Mutations in a minibinder against a MerR family regulator

The target was a DNA-binding transcriptional regulator of the MerR family from Actinomycetes, or possibly one domain of it. The site was mostly helical and mixed hydrophobic, polar and charged side chains. The binder was a miniprotein of 75 residues.

Target sequence: MSELSISELRARTGLASSALRFYERKGLLHATRRAGGKRIYDEDAVEQVALIDLLKRAGFSLSEIAALVGPTGRTAPDWRDAASAKLRELDDRIHQIQQAQKALRHALDCEHDRLDDCPVHHRILQAHAKALATAAKTTSPTPNR

Starting binder sequence: GPYLTREEKIAAIREVVRDFVAGGSTLYDANDAIDRILAIVNPGDEDQDDPEFMDFVVRMSNIIDAAAERRRAAQ

Predicted structure:
Amino acid sequence: MSELSISELRARTGLASSALRFYERKGLLHATRRAGGKRIYDEDAVEQVALIDLLKRAGFSLSEIAALVGPTGRTAPDWRDAASAKLRELDDRIHQIQQAQKALRHALDCEHDRLDDCPVHHRILQAHAKALATAAKTTSPTPNR
Amino acid sequence: GPYLTREEKIAAIREVVRDFVAGGSTLYDANDAIDRILAIVNPGDEDQDDPEFMDFVVRMSNIIDAAAERRRAAQ
């Protein structure tokens, strides 16, 4: 059984104390006990931080992570809806990246003297302009501050 | 660094929130904004140990999360 100080948890996770204290405040991380006013963690804390980091890299917000795993680390009953929505967001981002790659690859490989003369280039730009127009129609008004 | 006063940290954090709420690249999400806030809070000085300051940091992160949620709901 290993007990960890906050310094040891930082070393094991690569996170600064501000991040670890922030996670505690959000209810995503808990000290097992206190000794002399110092927080003490167990090995489960290392895995909990790793789970938070993995979900952040997958694109979950901290609010989504909190709802997904809850304070006990058990997954919420509606986790499949959250995961499905995130997959759609990730698919859209992958598609956008792939379109940018295609445009750059074509620009580098284009045999025309001028990129302006390339029909494929214009088709790519026209498709993207359509997507911009569609997004603008579905966008809500700018939120008040 | 350790050279920001508390007031300067508060102002910098509010600027991160304002910039995120006003909009940004789809390549930068709520977690990127929160990580920028946490970098302003670090280095580990008296502000990290102050419950009122850390409550402010949490409130700012909640504003960022709410703005991100509104953006997803609008798509």
């Amino acid at each position: 059984m290993s007990e960890l100080s906050i310094s040891e948890l930082r070393a094991r996770t690569g996170l600064a104390s501000s991040a670890l204290r922030f996670y505690e405040r959000k209810g995503l991380l808990h000290a097992t006990r206190r000794a002399g006013g110092k927080r003490i963690y167990d090995e489960d804390a290392v895995e909990q931080v790793a789970l938070i980091d993995l979900l952040k890299r997958a694109g979950f917000s901290l609010s989504e992570i909190a709802a997904l795993v809850g304070p006990t680390g058990r997954t919420a009953p509606d986790w499949r809806d959250a995961a499905s929505a995130k997959l759609r967001e990730l698919d859209d981002r992958i598609h956008q990246i792939q379109q940018a790659q295609k445009a750059l690859r074509h620009a580098l490989d284009c045999e025309h003297d001028r990129l302006d003369d390339c029909p494929v280039h214009h088709r790519i730009l026209q498709a993207h302009a359509k997507a911009l127009a569609t997004a603008a129609k579905t966008t809500s008004p700018t939120p008040n501050r | 660094g350790p050279y920001l006063t508390r007031e300067e940290k508060i102002a910098a954090i509010r600027e991160v929130v304002r910039d995120f709420v006003a909009g940004g690249s789809t390549l930068y999400d709520a977690n990127d904004a929160i990580d920028r806030i946490l970098a302003i809070v670090n280095p580990g000085d008296e502000d990290q140990d102050d419950p009122e300051f850390m409550d402010f940091v949490v409130r700012m992160s909640n504003i960022i999360d709410a703005a991100a949620e509104r953006r997803r709901a609008a798509q």

All structures and binding effects were computed, and none was measured. Each trial mutated the running best and was compared with it. The starting design had no reliable placement on the target.

Trial 1 introduced M to F at position 54 and R to Y at position 72, both in binder helix 4, and the predicted complex was weaker. Neither design could be placed with confidence, so contacts offered no explanation.

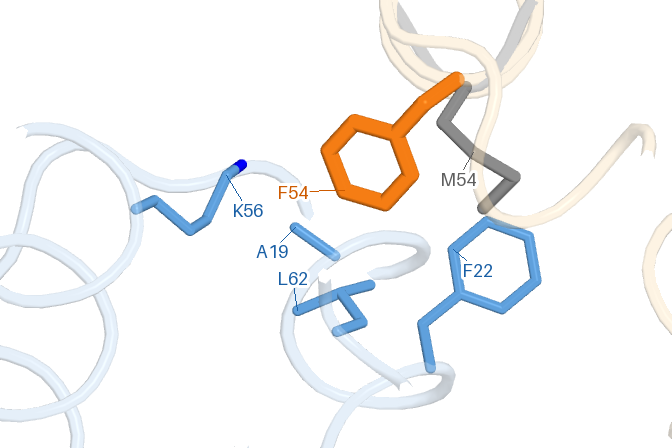
M to F at position 54 with target A19, F22, K56 and L62 (old side chain gray, new orange, target blue). Throughout, dashed lines are the polar contacts of just the one model drawn; only those that persist from model to model count as bonds in the text.

In trial 2, R to S at position 72 alone weakened predicted binding. The mutation removed a long, positive side chain, but the binder's placement remained uncertain, as did the cause.

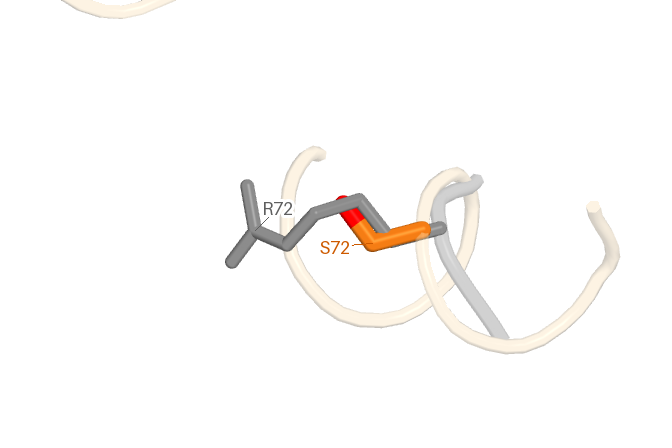
R to S at position 72, with no target residue near enough to draw.

Trial 3 combined N to Y at position 31, in helix 2, with R to M at position 71, in helix 4, and predicted affinity improved. The binder now took a defined position. Y31 lay against target K56, S61 and L62 and hydrogen bonded to the backbone of target F60 and L62. M71 made no consistent contact, so the tyrosine was the likelier contributor, although it was not tested alone. Both mutations were carried forward.

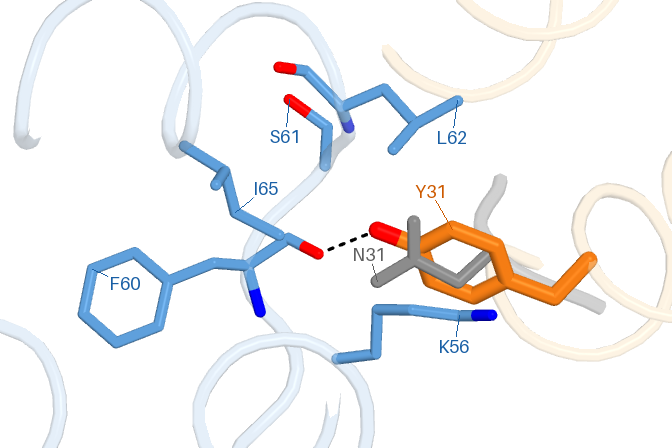
N to Y at position 31 with target K56, F60, S61 and L62.

When trial 4 introduced L to K at position 38 and P to V at position 51, the modelled complex was far weaker. L38 in helix 2 had rested on target A19 and F22, whereas P51 in helix 4 only grazed target R25. The variant lost its defined placement, possibly because a charge had entered a hydrophobic contact.

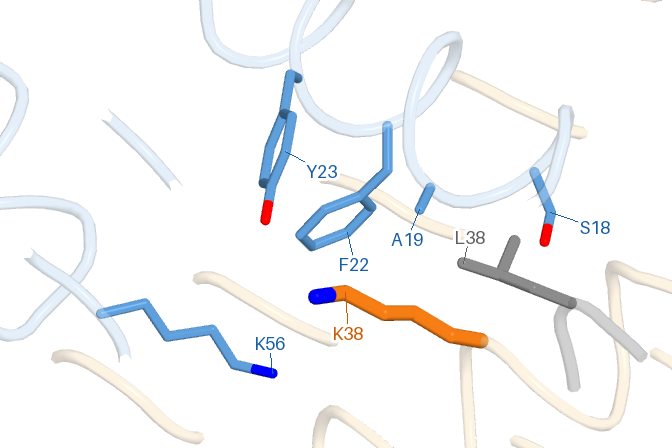
L to K at position 38 with target S18, A19 and F22.

In trial 5, L to D at position 27 and I to M at position 34 greatly weakened predicted binding. Both lay in helix 2, where L27 had covered target G59, F60 and S61, and I34 had met target F22. No reliable placement remained, and either the new charge or the altered shape could have been responsible.

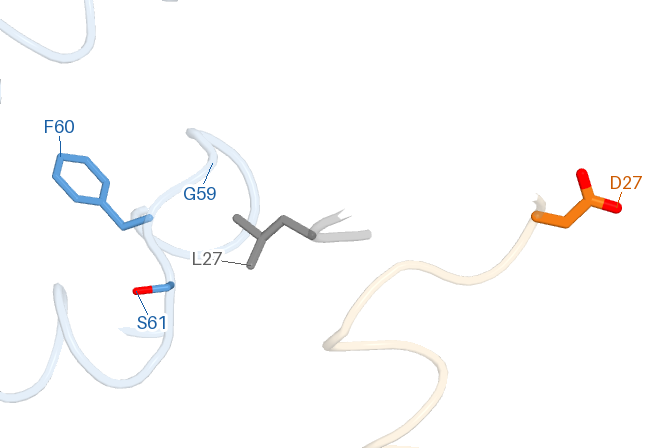
L to D at position 27 with target G59, F60 and S61.

Trial 6, R to K at position 72, left predicted affinity about the same. Lysine kept the salt bridge to target E64 and stayed near the like charge of target K86, but lost a hydrogen bond to the backbone of target G59. That bond appeared dispensable. The mutation was not kept.

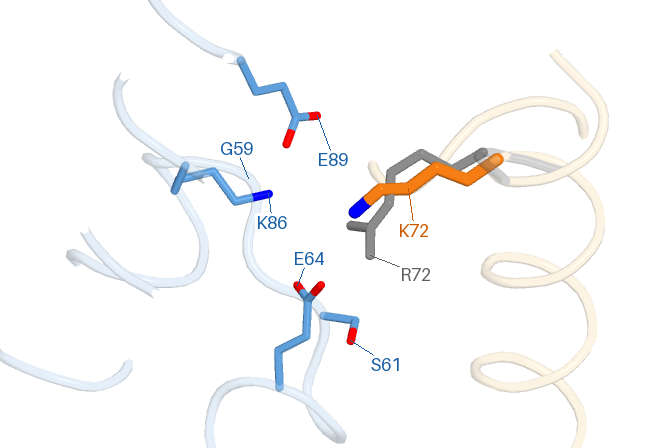
R to K at position 72 with target G59, E64 and K86.

With Y to L at position 31 and D to N at position 55 in trial 7, the predicted complex was far weaker and had no settled arrangement. Leucine lacked the ring and hydroxyl of Y31, and neutral asparagine in helix 4 could not reproduce the salt bridge from D55 to target R25. Either loss could have mattered.

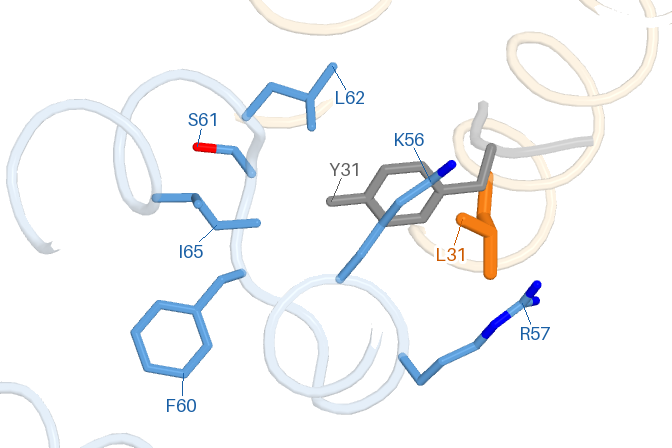
Y to L at position 31 with target K56, F60, S61 and L62.

In trial 8, S to E at position 61 alone greatly weakened predicted binding. Binder S61, in helix 4, had sat against target F22, and the variant could not be placed reliably. A longer, charged side chain probably fitted poorly beside that ring.

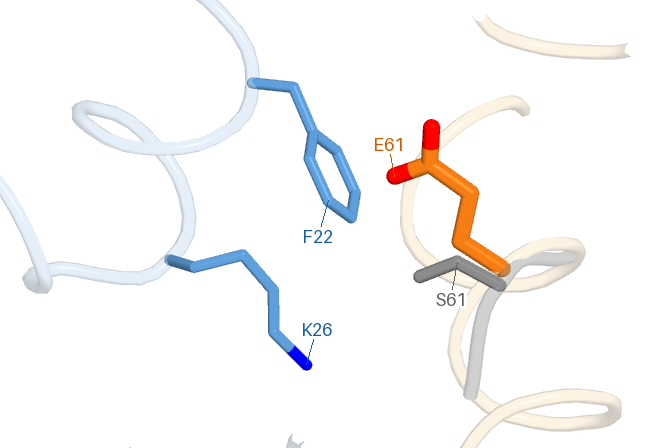
S to E at position 61 with target F22 and K26.

Trial 9, V to E at position 41 in a binder loop, brought a large improvement in predicted affinity. V41 had touched target S18, whereas E41 had no stable partner. Elsewhere, binder Y28 gained packing against target K56 and R57 and a hydrogen bond to the latter, while L27 and Y31 lost some contacts with the target loop around F60. The benefit may have come from this shift, since no direct glutamate contact explained it. The mutation was carried forward.

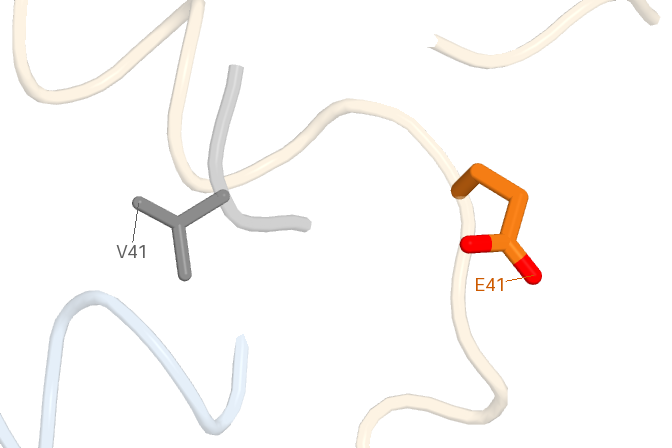
V to E at position 41, with no target residue near enough to draw.

When trial 10 introduced Y to H at position 31 and D to L at position 35, the modelled complex was tighter. D35 in helix 2 had formed a hydrogen bond to target Y23 and a salt bridge to target K56. L35 instead nestled against target A19, F22 and Y23, while H31 retained only packing with target L62. Covering the hydrophobic patch plausibly outweighed the lost polar bonds, although the mutations were not separated. Both entered the running best.

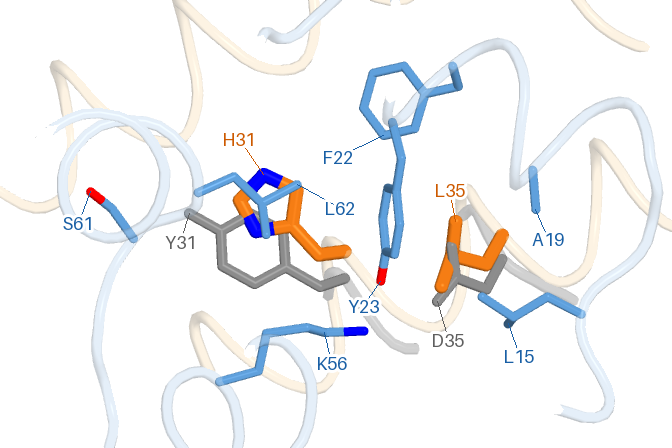
Y to H at position 31 and D to L at position 35 with target A19, F22, Y23 and L62.

In trial 11, L to F at position 27 and D to E at position 49 weakened predicted binding. F27 gave up the leucine's contact with target S61 and only brushed target G59. Loop residue E49 reached target R21 and formed a salt bridge with target R39, but these additions brought no net benefit.

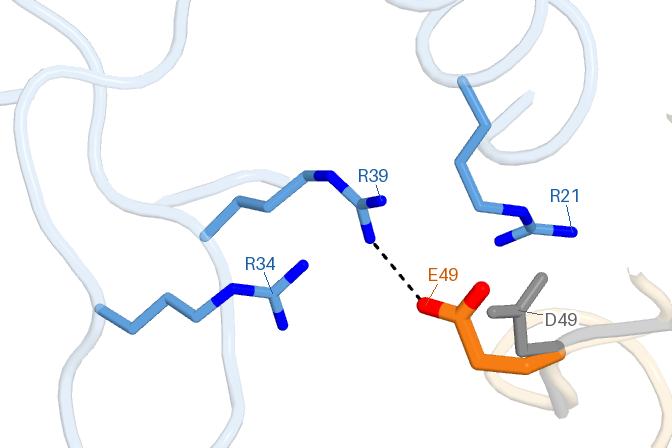
D to E at position 49 with target R21, R34 and R39.

Trial 12 paired A to S at position 39 with D to N at position 49, and predicted affinity hardly departed from the running best. Both positions had at most marginal contact before and after, which may explain their tolerance. Neither mutation was kept.

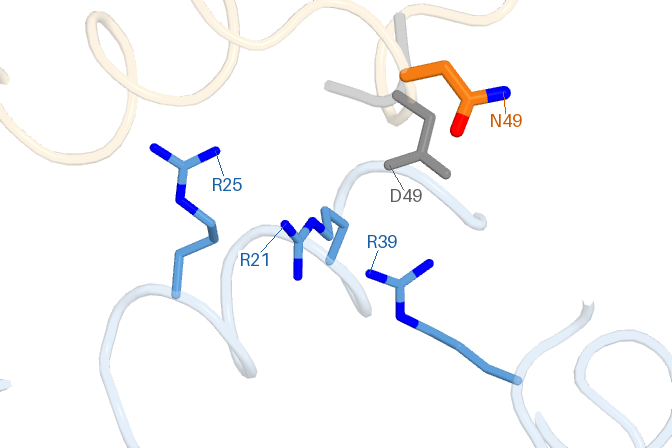
D to N at position 49 with target R21, R25 and R39.

With E to Q at positions 46 and 69 in trial 13, the predicted complex was about as tight as before. Position 46, in helix 3, lost its salt bridge to target R10 and its backbone hydrogen bond to target R21, suggesting that these added little. Position 69, in helix 4, had no lasting contact in either form. The running best stood.

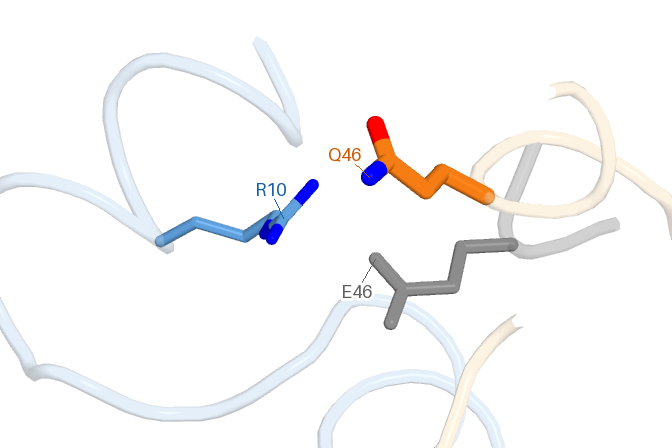
E to Q at position 46 with target R10.

In trial 14, D to A at position 55 and D to N at position 65 greatly weakened predicted binding. These helix 4 aspartates had formed salt bridges with target R25 and K26, respectively, and both bridges disappeared. N65 still hydrogen bonded to target S63 but lost the bonds to the backbone of target L62 and S63. At least one carboxylate therefore appeared important.

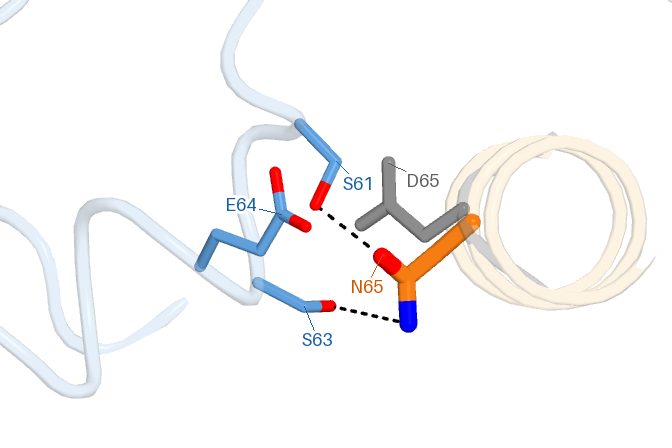
D to N at position 65 with target S61, S63 and E64.

Trial 15 combined H to F at position 31 with Q to E at position 48, and predicted affinity declined. F31 touched target S61 as well as L62, and the backbone of loop residue E48 gained a hydrogen bond to target R21. These contacts did not explain the decline.

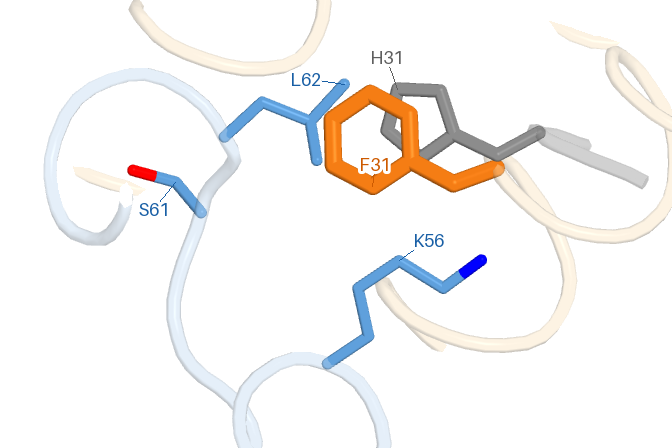
H to F at position 31 with target K56, S61 and L62.

When trial 16 introduced Q to G at position 48, the modelled complex was essentially no tighter or weaker. Both residues only skimmed target R21, so the glutamine side chain seemed to contribute little. The mutation was not retained.

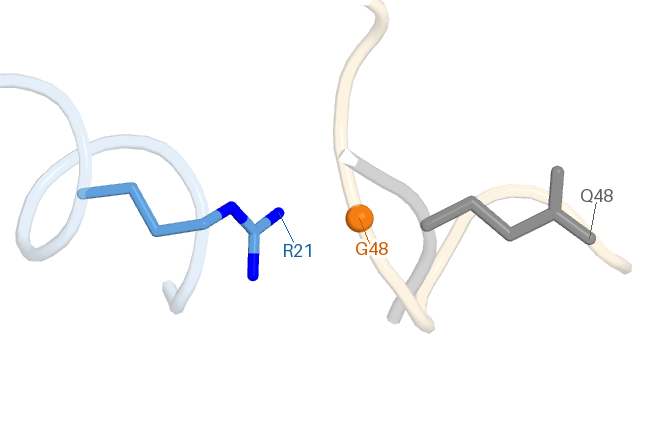
Q to G at position 48 with target R21.

In trial 17, L to W at position 35 and S to E at position 61 greatly weakened predicted binding and left no dependable placement. L35 had fitted against target A19, F22 and Y23, and binder S61 had touched target F22 and hydrogen bonded to target K26. Glutamate alone had been damaging in trial 8, so the tryptophan's effect remained unknown.

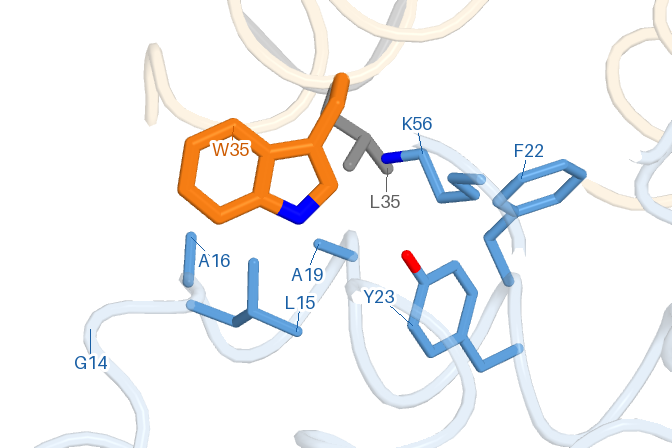
L to W at position 35 with target A19, F22 and Y23.

Trial 18, L to A at position 38 with A to L at position 39, brought a large decline in predicted affinity. A38 lost the leucine's contacts with target S18 and F22, and L39 reached only the serine. Binder L35 also lost contact with target Y23. Moving the bulk one position around the helix probably left the hydrophobic patch less well covered.

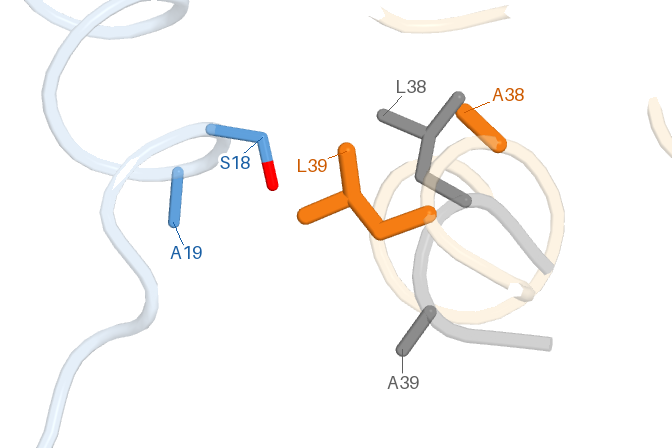
L to A at position 38 and A to L at position 39 with target S18 and A19.

The best design overall came from trial 10 and was predicted to bind far better than the start. It carried N to H at position 31, D to L at position 35, V to E at position 41 and R to M at position 71.

Final binder sequence: GPYLTREEKIAAIREVVRDFVAGGSTLYDAHDAILRILAIENPGDEDQDDPEFMDFVVRMSNIIDAAAERMRAAQ

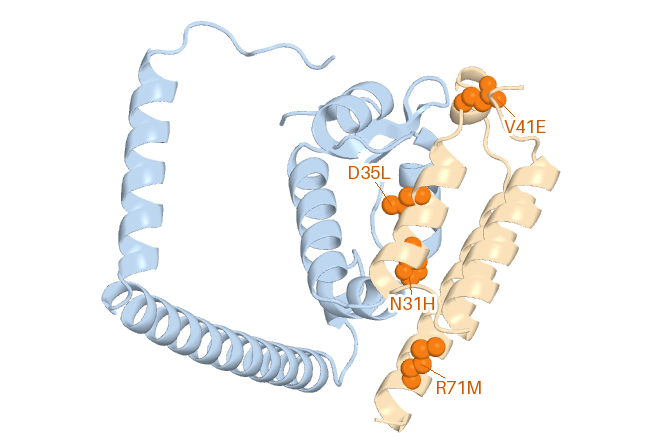
The final complex, with the target pale blue, the binder pale orange and side chains that differ from the start as orange spheres.

The predictions favored hydrophobic cover around target F22, supplied by binder L35 and L38 in helix 2 and M54, V57 and V58 in helix 4, with a small serine at binder position 61. Beside this patch, they favored acidic residues at positions 55 and 65, facing target R25 and K26. Binder L27 and H31 met target S61 and L62, Y28 lay against target K56 and R57, and either arginine or lysine at position 72 paired with target E64. Glutamate was preferred to valine at position 41 despite having no steady partner, while the edge around positions 46 to 49 tolerated several neutral replacements.

The clearest single mutation to avoid was glutamate at binder position 61. Paired mutations also argued, less directly, against charge at positions 27 and 38, shrinking L38, placing leucine or phenylalanine at position 31, and neutralizing D55 and D65 together.